A nanobody against acyl carrier protein

The target was an acyl carrier protein, a member of a family of small proteins that carry growing acyl chains between enzymes.

Target sequence: MKPTHAQIVSGIVQLVREATADWDLDLEDLGPDSKLVADLCFSSVDFVHLVASVEMRYGRKLQFEKLLIRDGAYRTELTVGELAQFVDDEYDHESQGPRPA

Starting nanobody: QVQLVESGGGLVQPGGSLRLSCAASGFTSSNVVMGWYRQAPGKQRELVARFISRRKTIYADSVKGRFTISGDNAKNTVYLQMNSLKPEDTAVYYCNALEFSPGNPLLFKDYWGQGTQVTVSS

Predicted structure:
């Protein structure tokens, strides 16, 4: 049961809305262009919580470390839309075993 | 050097209980959160439970009400109490630790244990 891209975007937006519901933020414009750090003020713990919620929603381990390295460098920002696209891209991949440290 | 060591797996009959333990070493800070994943043959590895803090835990729907995660991130130990076990819970269970860097909320490393087998069978 593979969700469509639009369903993934909507699901990720909803998970972000739930995570930020009591943060005293204006969420009227929450959407794919919303930035997790600059706009929504996610901390590391907030991001881990969001990742866990995404993995639970889609029933699989997602390789989020691949999302965080672009062109050989760690990114410091991520939009809701970029997270959704990553989930979409990873949805078709086979399960992968533990990664070595 | 970080090491995660799981224990407590085994063979158990349906309805039985097991308690998994994970001891981590080599972390020197409280910028670590721990959890459990499982992987059954032919299936994707999935999150079972994450212990973010005493007030922030997450469970897969399939285990809610049956499994309890506990621990203390400062003690580098996490436990998974598994009750009312079903054949569908049969899998290798992996301890996971996420280590975060100050200054970049998106920068983390994950560490994995070797896994411990849980088999639920008559």
């Amino acid at each position: 049961m593979k969700p469509t891209h639009a369903q993934i975007v909507s699901g990720i937006v909803q998970l972000v809305r739930e995570a930020t519901a009591d943060w005293d933020l204006d969420l009227e414009d929450l959407g794919p262009d919303s930035k997790l750090v600059a706009d929504l003020c996610f901390s590391s713990v907030d991001f881990v919580h969001l990742v866990a919620s995404v993995e639970m929603r889609y029933g699989r381990k997602l390789q989020f470390e691949k999302l965080l390295i672009r062109d050989g460098a760690y990114r410091t920002e991520l939009t809701v839309g970029e997270l959704a696209q990553f989930v979409d891209d990873e949805y078709d991949h086979e399960s992968q075993g533990p990664r070595p440290a | 050097q970080v090491q995660l060591v799981e224990s407590g797996g085994g063979l158990v009959q349906p309805g039985g209980s097991l308690r998994l333990s994970c001891a981590a070493s080599g972390f020197t800070s409280s910028n670590v959160v721990m959890g459990w994943y499982r992987q059954a043959p032919g299936k994707q590895r999935e999150l079972v439970a994450r212990f973010i803090s005493r007030r922030k835990t997450i469970y897969a729907d399939s285990v809610k009400g049956r499994f309890t995660i506990s621990g203390d991130n400062a003690k580098n130990t996490v436990y998974l109490q598994m009750n009312s076990l079903k054949p569908e819970d049969t899998a290798v269970y992996y301890c996971n630790a996420l280590e975060f860097s100050p200054g970049n909320p998106l920068l983390f490393k994950d560490y994995w244990g070797q896994g411990t087998q849980v088999t639920v069978s008559s």

The site centered on the target's helical stretch from S44 to M56, together with V37, L68 and loops bearing K61 and Y74 to L78. The nanobody met it mainly with CDR3, helped by CDR2 and the framework. Residues are numbered sequentially along each chain, not by an antibody scheme.

Every structure and binding effect here, however plausible, was computed rather than measured. Each mutant was built on, and compared with, the best design up to that point, called the working design.

1. The first mutation, D to I at position 110 in CDR3, was strongly disfavored by the calculation. The aspartate had formed a salt bridge with the target's K61, although it also lay near the like charge of E65. With isoleucine, no reliable pose emerged, suggesting that the bridge mattered more than the repulsion.

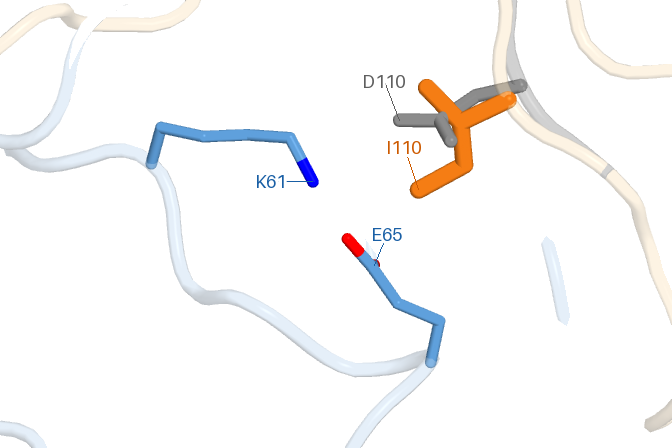
D to I at position 110, laid onto the earlier design's pose near K61 and E65, with the old side chain gray, the new one orange and target residues blue. In every panel, a dashed line is a polar contact in that particular model; the description keeps to bonds found in a majority of the models.

2. The calculation was indifferent to N to H at position 104 in CDR3. Asparagine had hydrogen-bonded to the backbone of the target's R75 and rested against T76, whereas histidine only grazed S44. Those contacts were apparently dispensable here, and the working design kept its asparagine.

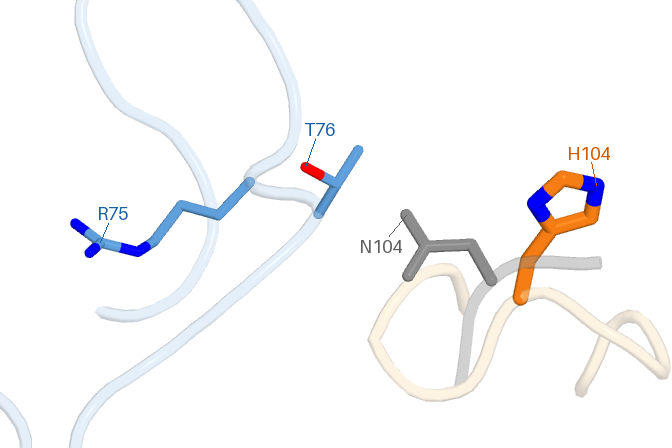
N to H at position 104, with the target's R75 and T76.

3. Next door, P to L at position 105 was heavily disfavored. Proline had sat against the target's V37 and S43, with a backbone hydrogen bond to S44. The mutant could not be docked with confidence, perhaps because the proline ring had held CDR3 in a shape that fitted.

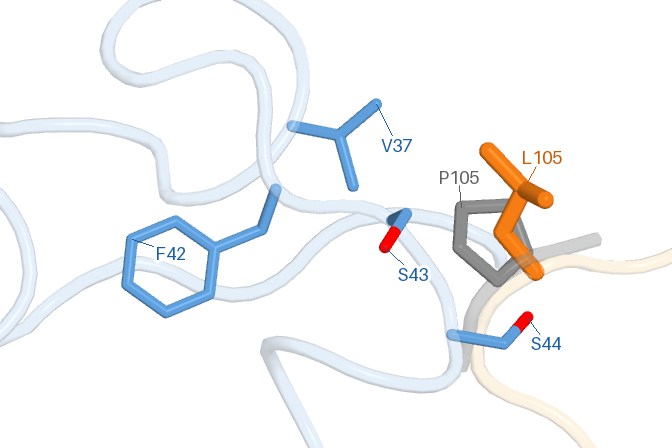
P to L at position 105, with the target's V37, F42, S43 and S44.

4. In CDR2, R to S at position 50 was disfavored. Arginine had only brushed the target's V48 and A52, yet serine left the pose uncertain. Such light contacts did not explain the loss.

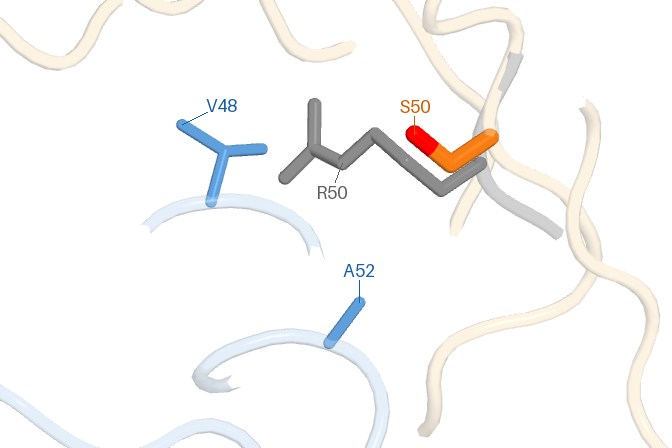
R to S at position 50, with the target's V48 and A52.

5. The calculation strongly favored L to R at position 107 in CDR3, and this mutant became the working design. Both side chains lay against the target's Y74, so no new partner accounted for the gain. Arginine may have suited that spot because it can rest along an aromatic ring while keeping its charged tip in water.

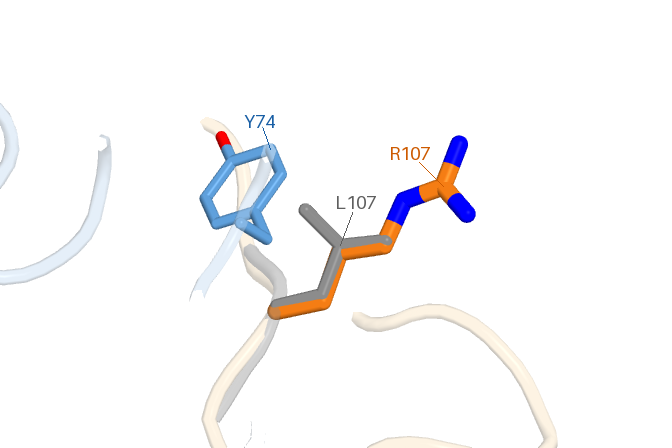
L to R at position 107, with the target's Y74.

6. Two CDR3 mutations together, N to S at position 104 and L to F at position 106, were disfavored. Serine kept the hydrogen bond to the target's R75 backbone but lost touch with T76. Phenylalanine retained leucine's contacts with V37, F47 and R75 to E77, and also reached L68 and L78. Wider contact was not enough, and this mutant alone could not show which mutation was responsible.

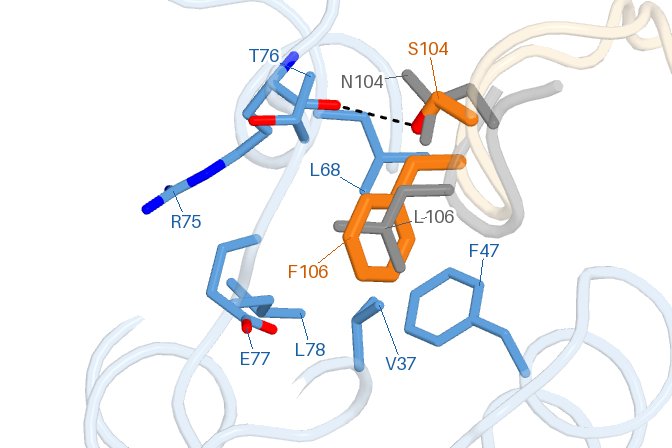
N to S at position 104 and L to F at position 106, with target residues including V37, F47, L68 and R75.

7. V to T at position 32 in CDR1 made no appreciable difference and was not kept. Neither side chain touched the target consistently. Elsewhere, the nanobody's A60 came against the target's M56, without evident benefit.

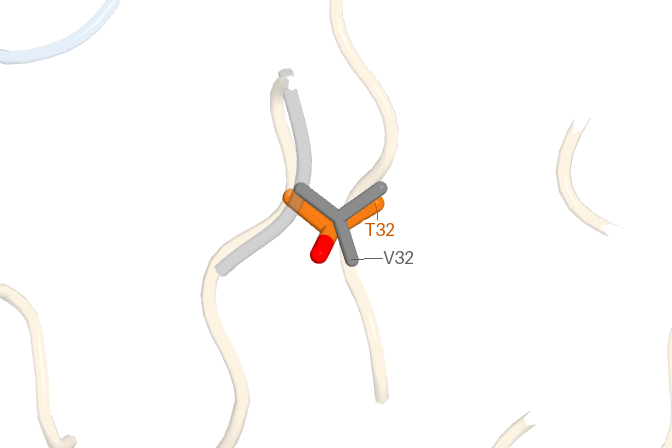
V to T at position 32, with no target residue close enough to be drawn.

8. The calculation disfavored I to D at position 58 in CDR2 combined with F to V at position 100 in CDR3. Isoleucine had covered the target's H49 and M56, while aspartate scarcely reached M56. Valine kept phenylalanine's contacts with S44 and V45 and added V48. A charge beside methionine or a smaller side chain against the helix could each have been costly.

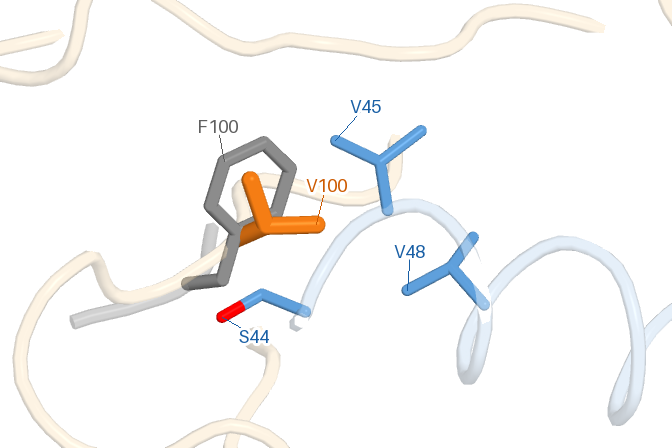
F to V at position 100, with the target's S44, V45 and V48.

9. Pairing L to F at position 106 with K to R at position 109, both in CDR3, was disfavored. The ring gained the target's L36, L68 and L78 but lost R75, and the nanobody's N104 slipped off T76. At position 109, arginine merely skimmed Y74, as lysine had. The contacts offered no clear cause.

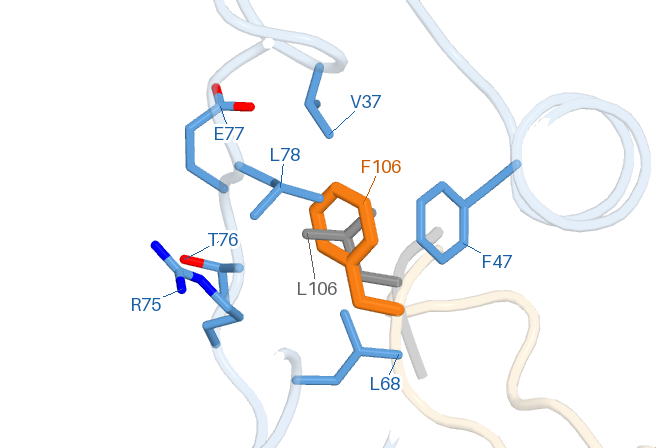
L to F at position 106, with target residues including V37, F47, L68 and L78.

10. F to G at position 100 was disfavored by the calculation. Phenylalanine had lain on the target's S44 and V45, whereas glycine hardly met S44. Backbone hydrogen bonds also vanished, from the nanobody's R45 to the target's K61 and from its F108 to the target's Y74. Removing the ring seemed to loosen the interface well beyond this position.

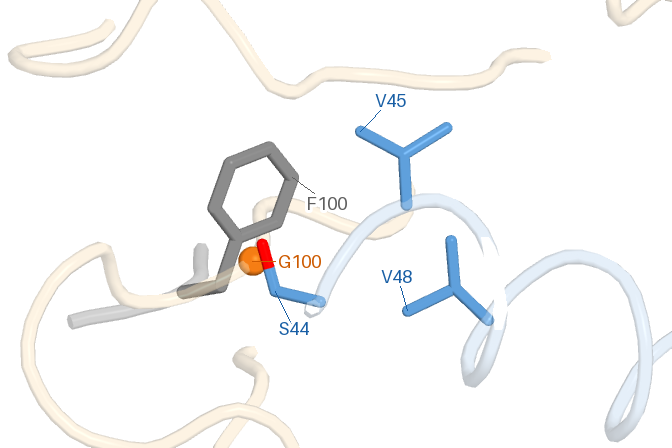
F to G at position 100, with the target's S44, V45 and V48.

11. On its own, L to F at position 106 was neither favored nor disfavored, and the working design stayed unchanged. The ring added the target's L36, L68 and L78 to leucine's contacts, while the nanobody's N104 left T76. The losses in mutants 6 and 9 therefore probably involved the accompanying mutations, alone or in combination with phenylalanine.

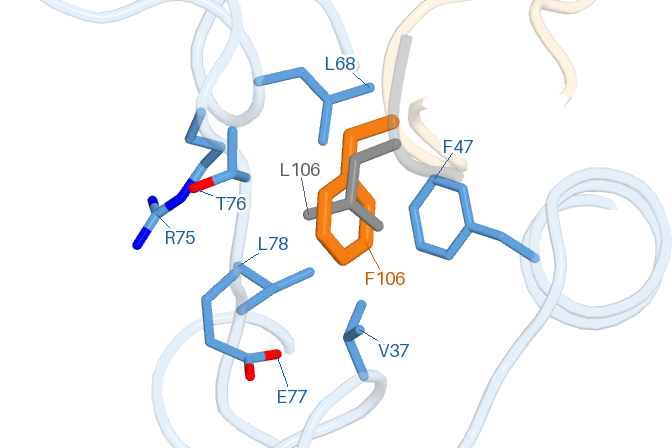
L to F at position 106, with target residues including V37, F47, L68 and L78.

12. K to I at position 56 in CDR2, together with L to F at position 106, was favored, and both entered the working design. Lysine's initial salt bridge to the target's D46 was already absent by this stage, leaving it against H49, where isoleucine also settled. Phenylalanine made the same contacts as in mutant 11. Since it had been neutral alone, the gain pointed to isoleucine, perhaps a better nonpolar partner for the histidine ring, or to the two acting jointly.

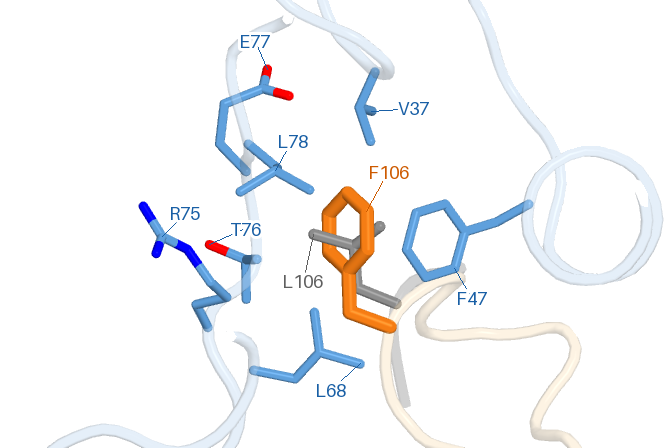
L to F at position 106, with the target's V37, F47, L68 and R75 to L78.

13. The calculation favored G to D at position 103 in CDR3, and the mutation was carried forward. Glycine had grazed the target's S44, and aspartate had no lasting contact at all. The interface gave no explanation, though a less flexible or more water-friendly loop was possible.

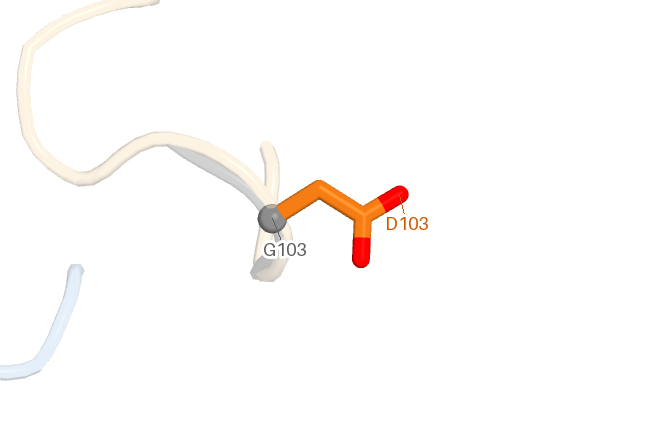
G to D at position 103, with no target residue near enough to be shown.

14. P to N at position 105 was sharply disfavored. Proline had rested on the target's S43 and S44, while asparagine touched V37 and S43 and hydrogen-bonded to the F42 backbone. Meanwhile the nanobody's N104 lost its bond to the target's R75, and its F108 left the target's V51. As with leucine, the likely cost was a change in loop shape.

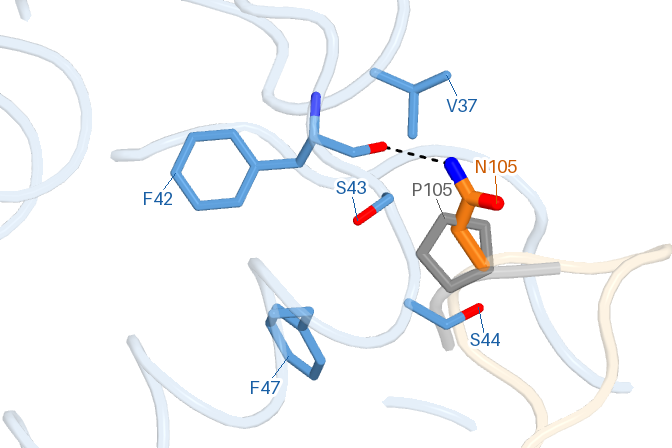
P to N at position 105, with target residues including V37, F42, S43 and S44.

15. Adding a hydroxyl, through F to Y at position 108 in CDR3, was strongly disfavored. Phenylalanine had nestled among the target's F47, V51, F64 and L68. Tyrosine kept L68 and the backbone hydrogen bond to Y74, but the pose shifted, breaking the framework's hydrogen bonds to the target's E55 and K61. This greasy pocket apparently could not accommodate a longer ring with a polar tip.

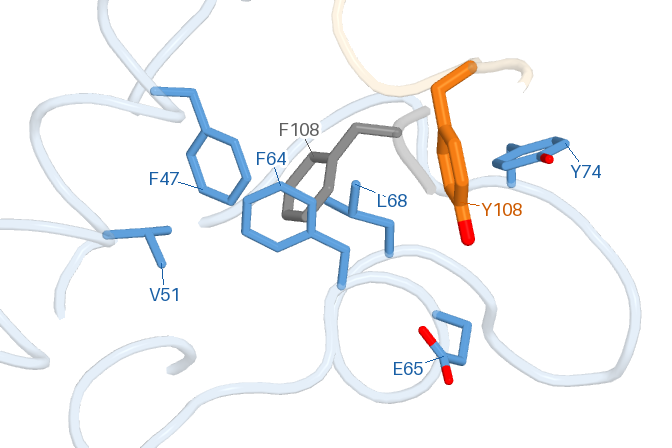
F to Y at position 108, with target residues including F47, V51, F64 and L68.

16. I to L at position 56 with F to Y at position 106 was disfavored by the calculation. Leucine stayed on the target's H49. Tyrosine lost L36 but formed hydrogen bonds to E77 and the L78 backbone. Those bonds may not have repaid the cost of taking a hydroxyl out of water, although leucine's different shape could also have been responsible.

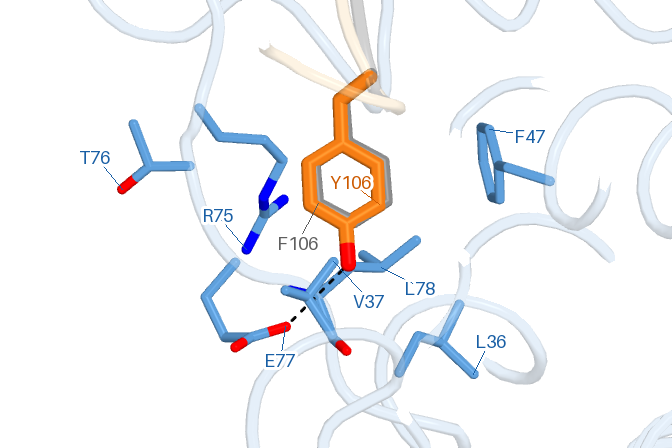
F to Y at position 106, with target residues including L36, F47, E77 and L78.

17. The calculation heavily disfavored F to S at position 100. Serine traded the ring's packing on the target's S44 and V45 for a hydrogen bond to S44, and the nanobody's F108 lost the target's F64. Together with the glycine mutant, this suggested a need for nonpolar bulk here.

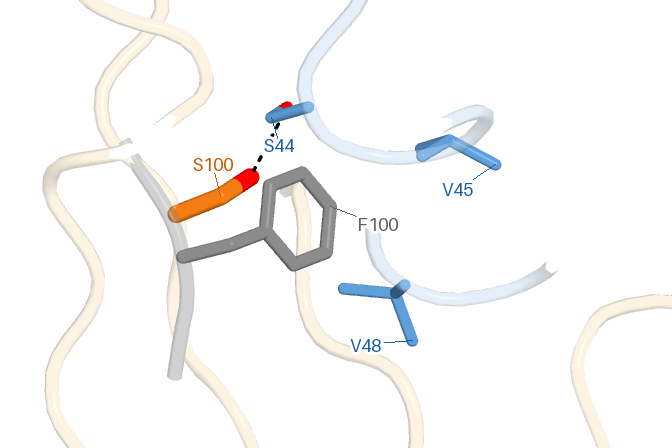
F to S at position 100, with the target's S44, V45 and V48.

18. Y to D at position 59 in CDR2, with F to M at position 108, was favored, and both were kept. Position 59 had only a glancing contact with the target's M56 before and after. Methionine gave up F64 but held F47, V51, L68 and the backbone bond to Y74. The nanobody's L98 and F100 closed onto the target's V48, and its I58 onto the target's A52. A flexible nonpolar side chain may have allowed a closer fit, but neither mutation was tested alone.

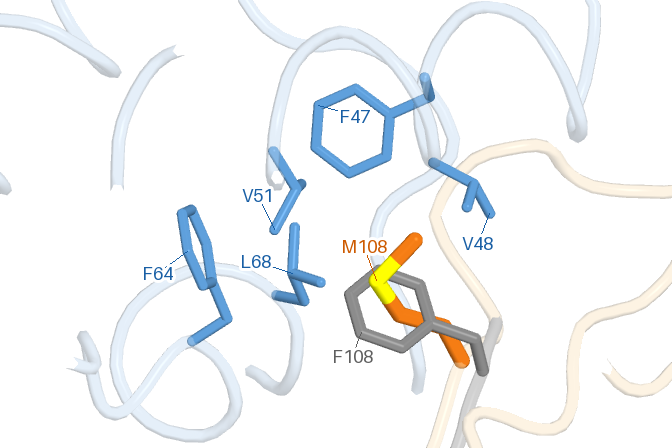
F to M at position 108, with the target's F47, V48, V51, F64 and L68.

That mutant was the best overall, strongly favored over the start and with a confidently predicted interface. It carried I56, D59, D103, F106, R107 and M108.

Final nanobody: QVQLVESGGGLVQPGGSLRLSCAASGFTSSNVVMGWYRQAPGKQRELVARFISRRITIDADSVKGRFTISGDNAKNTVYLQMNSLKPEDTAVYYCNALEFSPDNPFRMKDYWGQGTQVTVSS

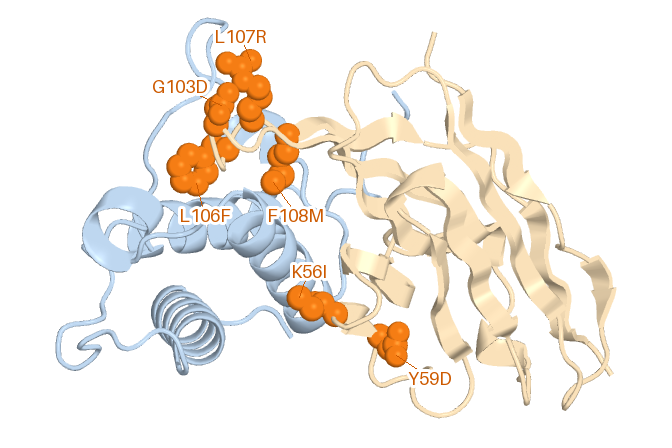
The final complex, with the target pale blue, the nanobody pale orange and side chains that differ from the start as orange spheres.

So what did this target want? The predictions favored a nonpolar CDR3 core: phenylalanine at position 100 against the target's S44, V45 and V48, proline at 105 beside S43 and S44, leucine or phenylalanine at 106 against V37 and F47, and methionine or phenylalanine at 108 among F47, V51 and L68. Around that core, they favored arginine at 107 on the target's Y74, aspartate at 110 paired with K61, and, less certainly, isoleucine at 56 on H49. The nanobody's Y37 and R45 held the target's E55 and K61 in the final model, though neither was mutated. Keeping arginine at 50 and introducing aspartate at 103 were also favored, for reasons the contacts did not reveal.

The predictions argued against replacing the proline, shrinking position 100, removing the charge at 110, or putting a hydroxyl into the pocket at 108. New hydrogen bonds were no guarantee of stronger predicted binding, and the favored designs kept the nonpolar core intact.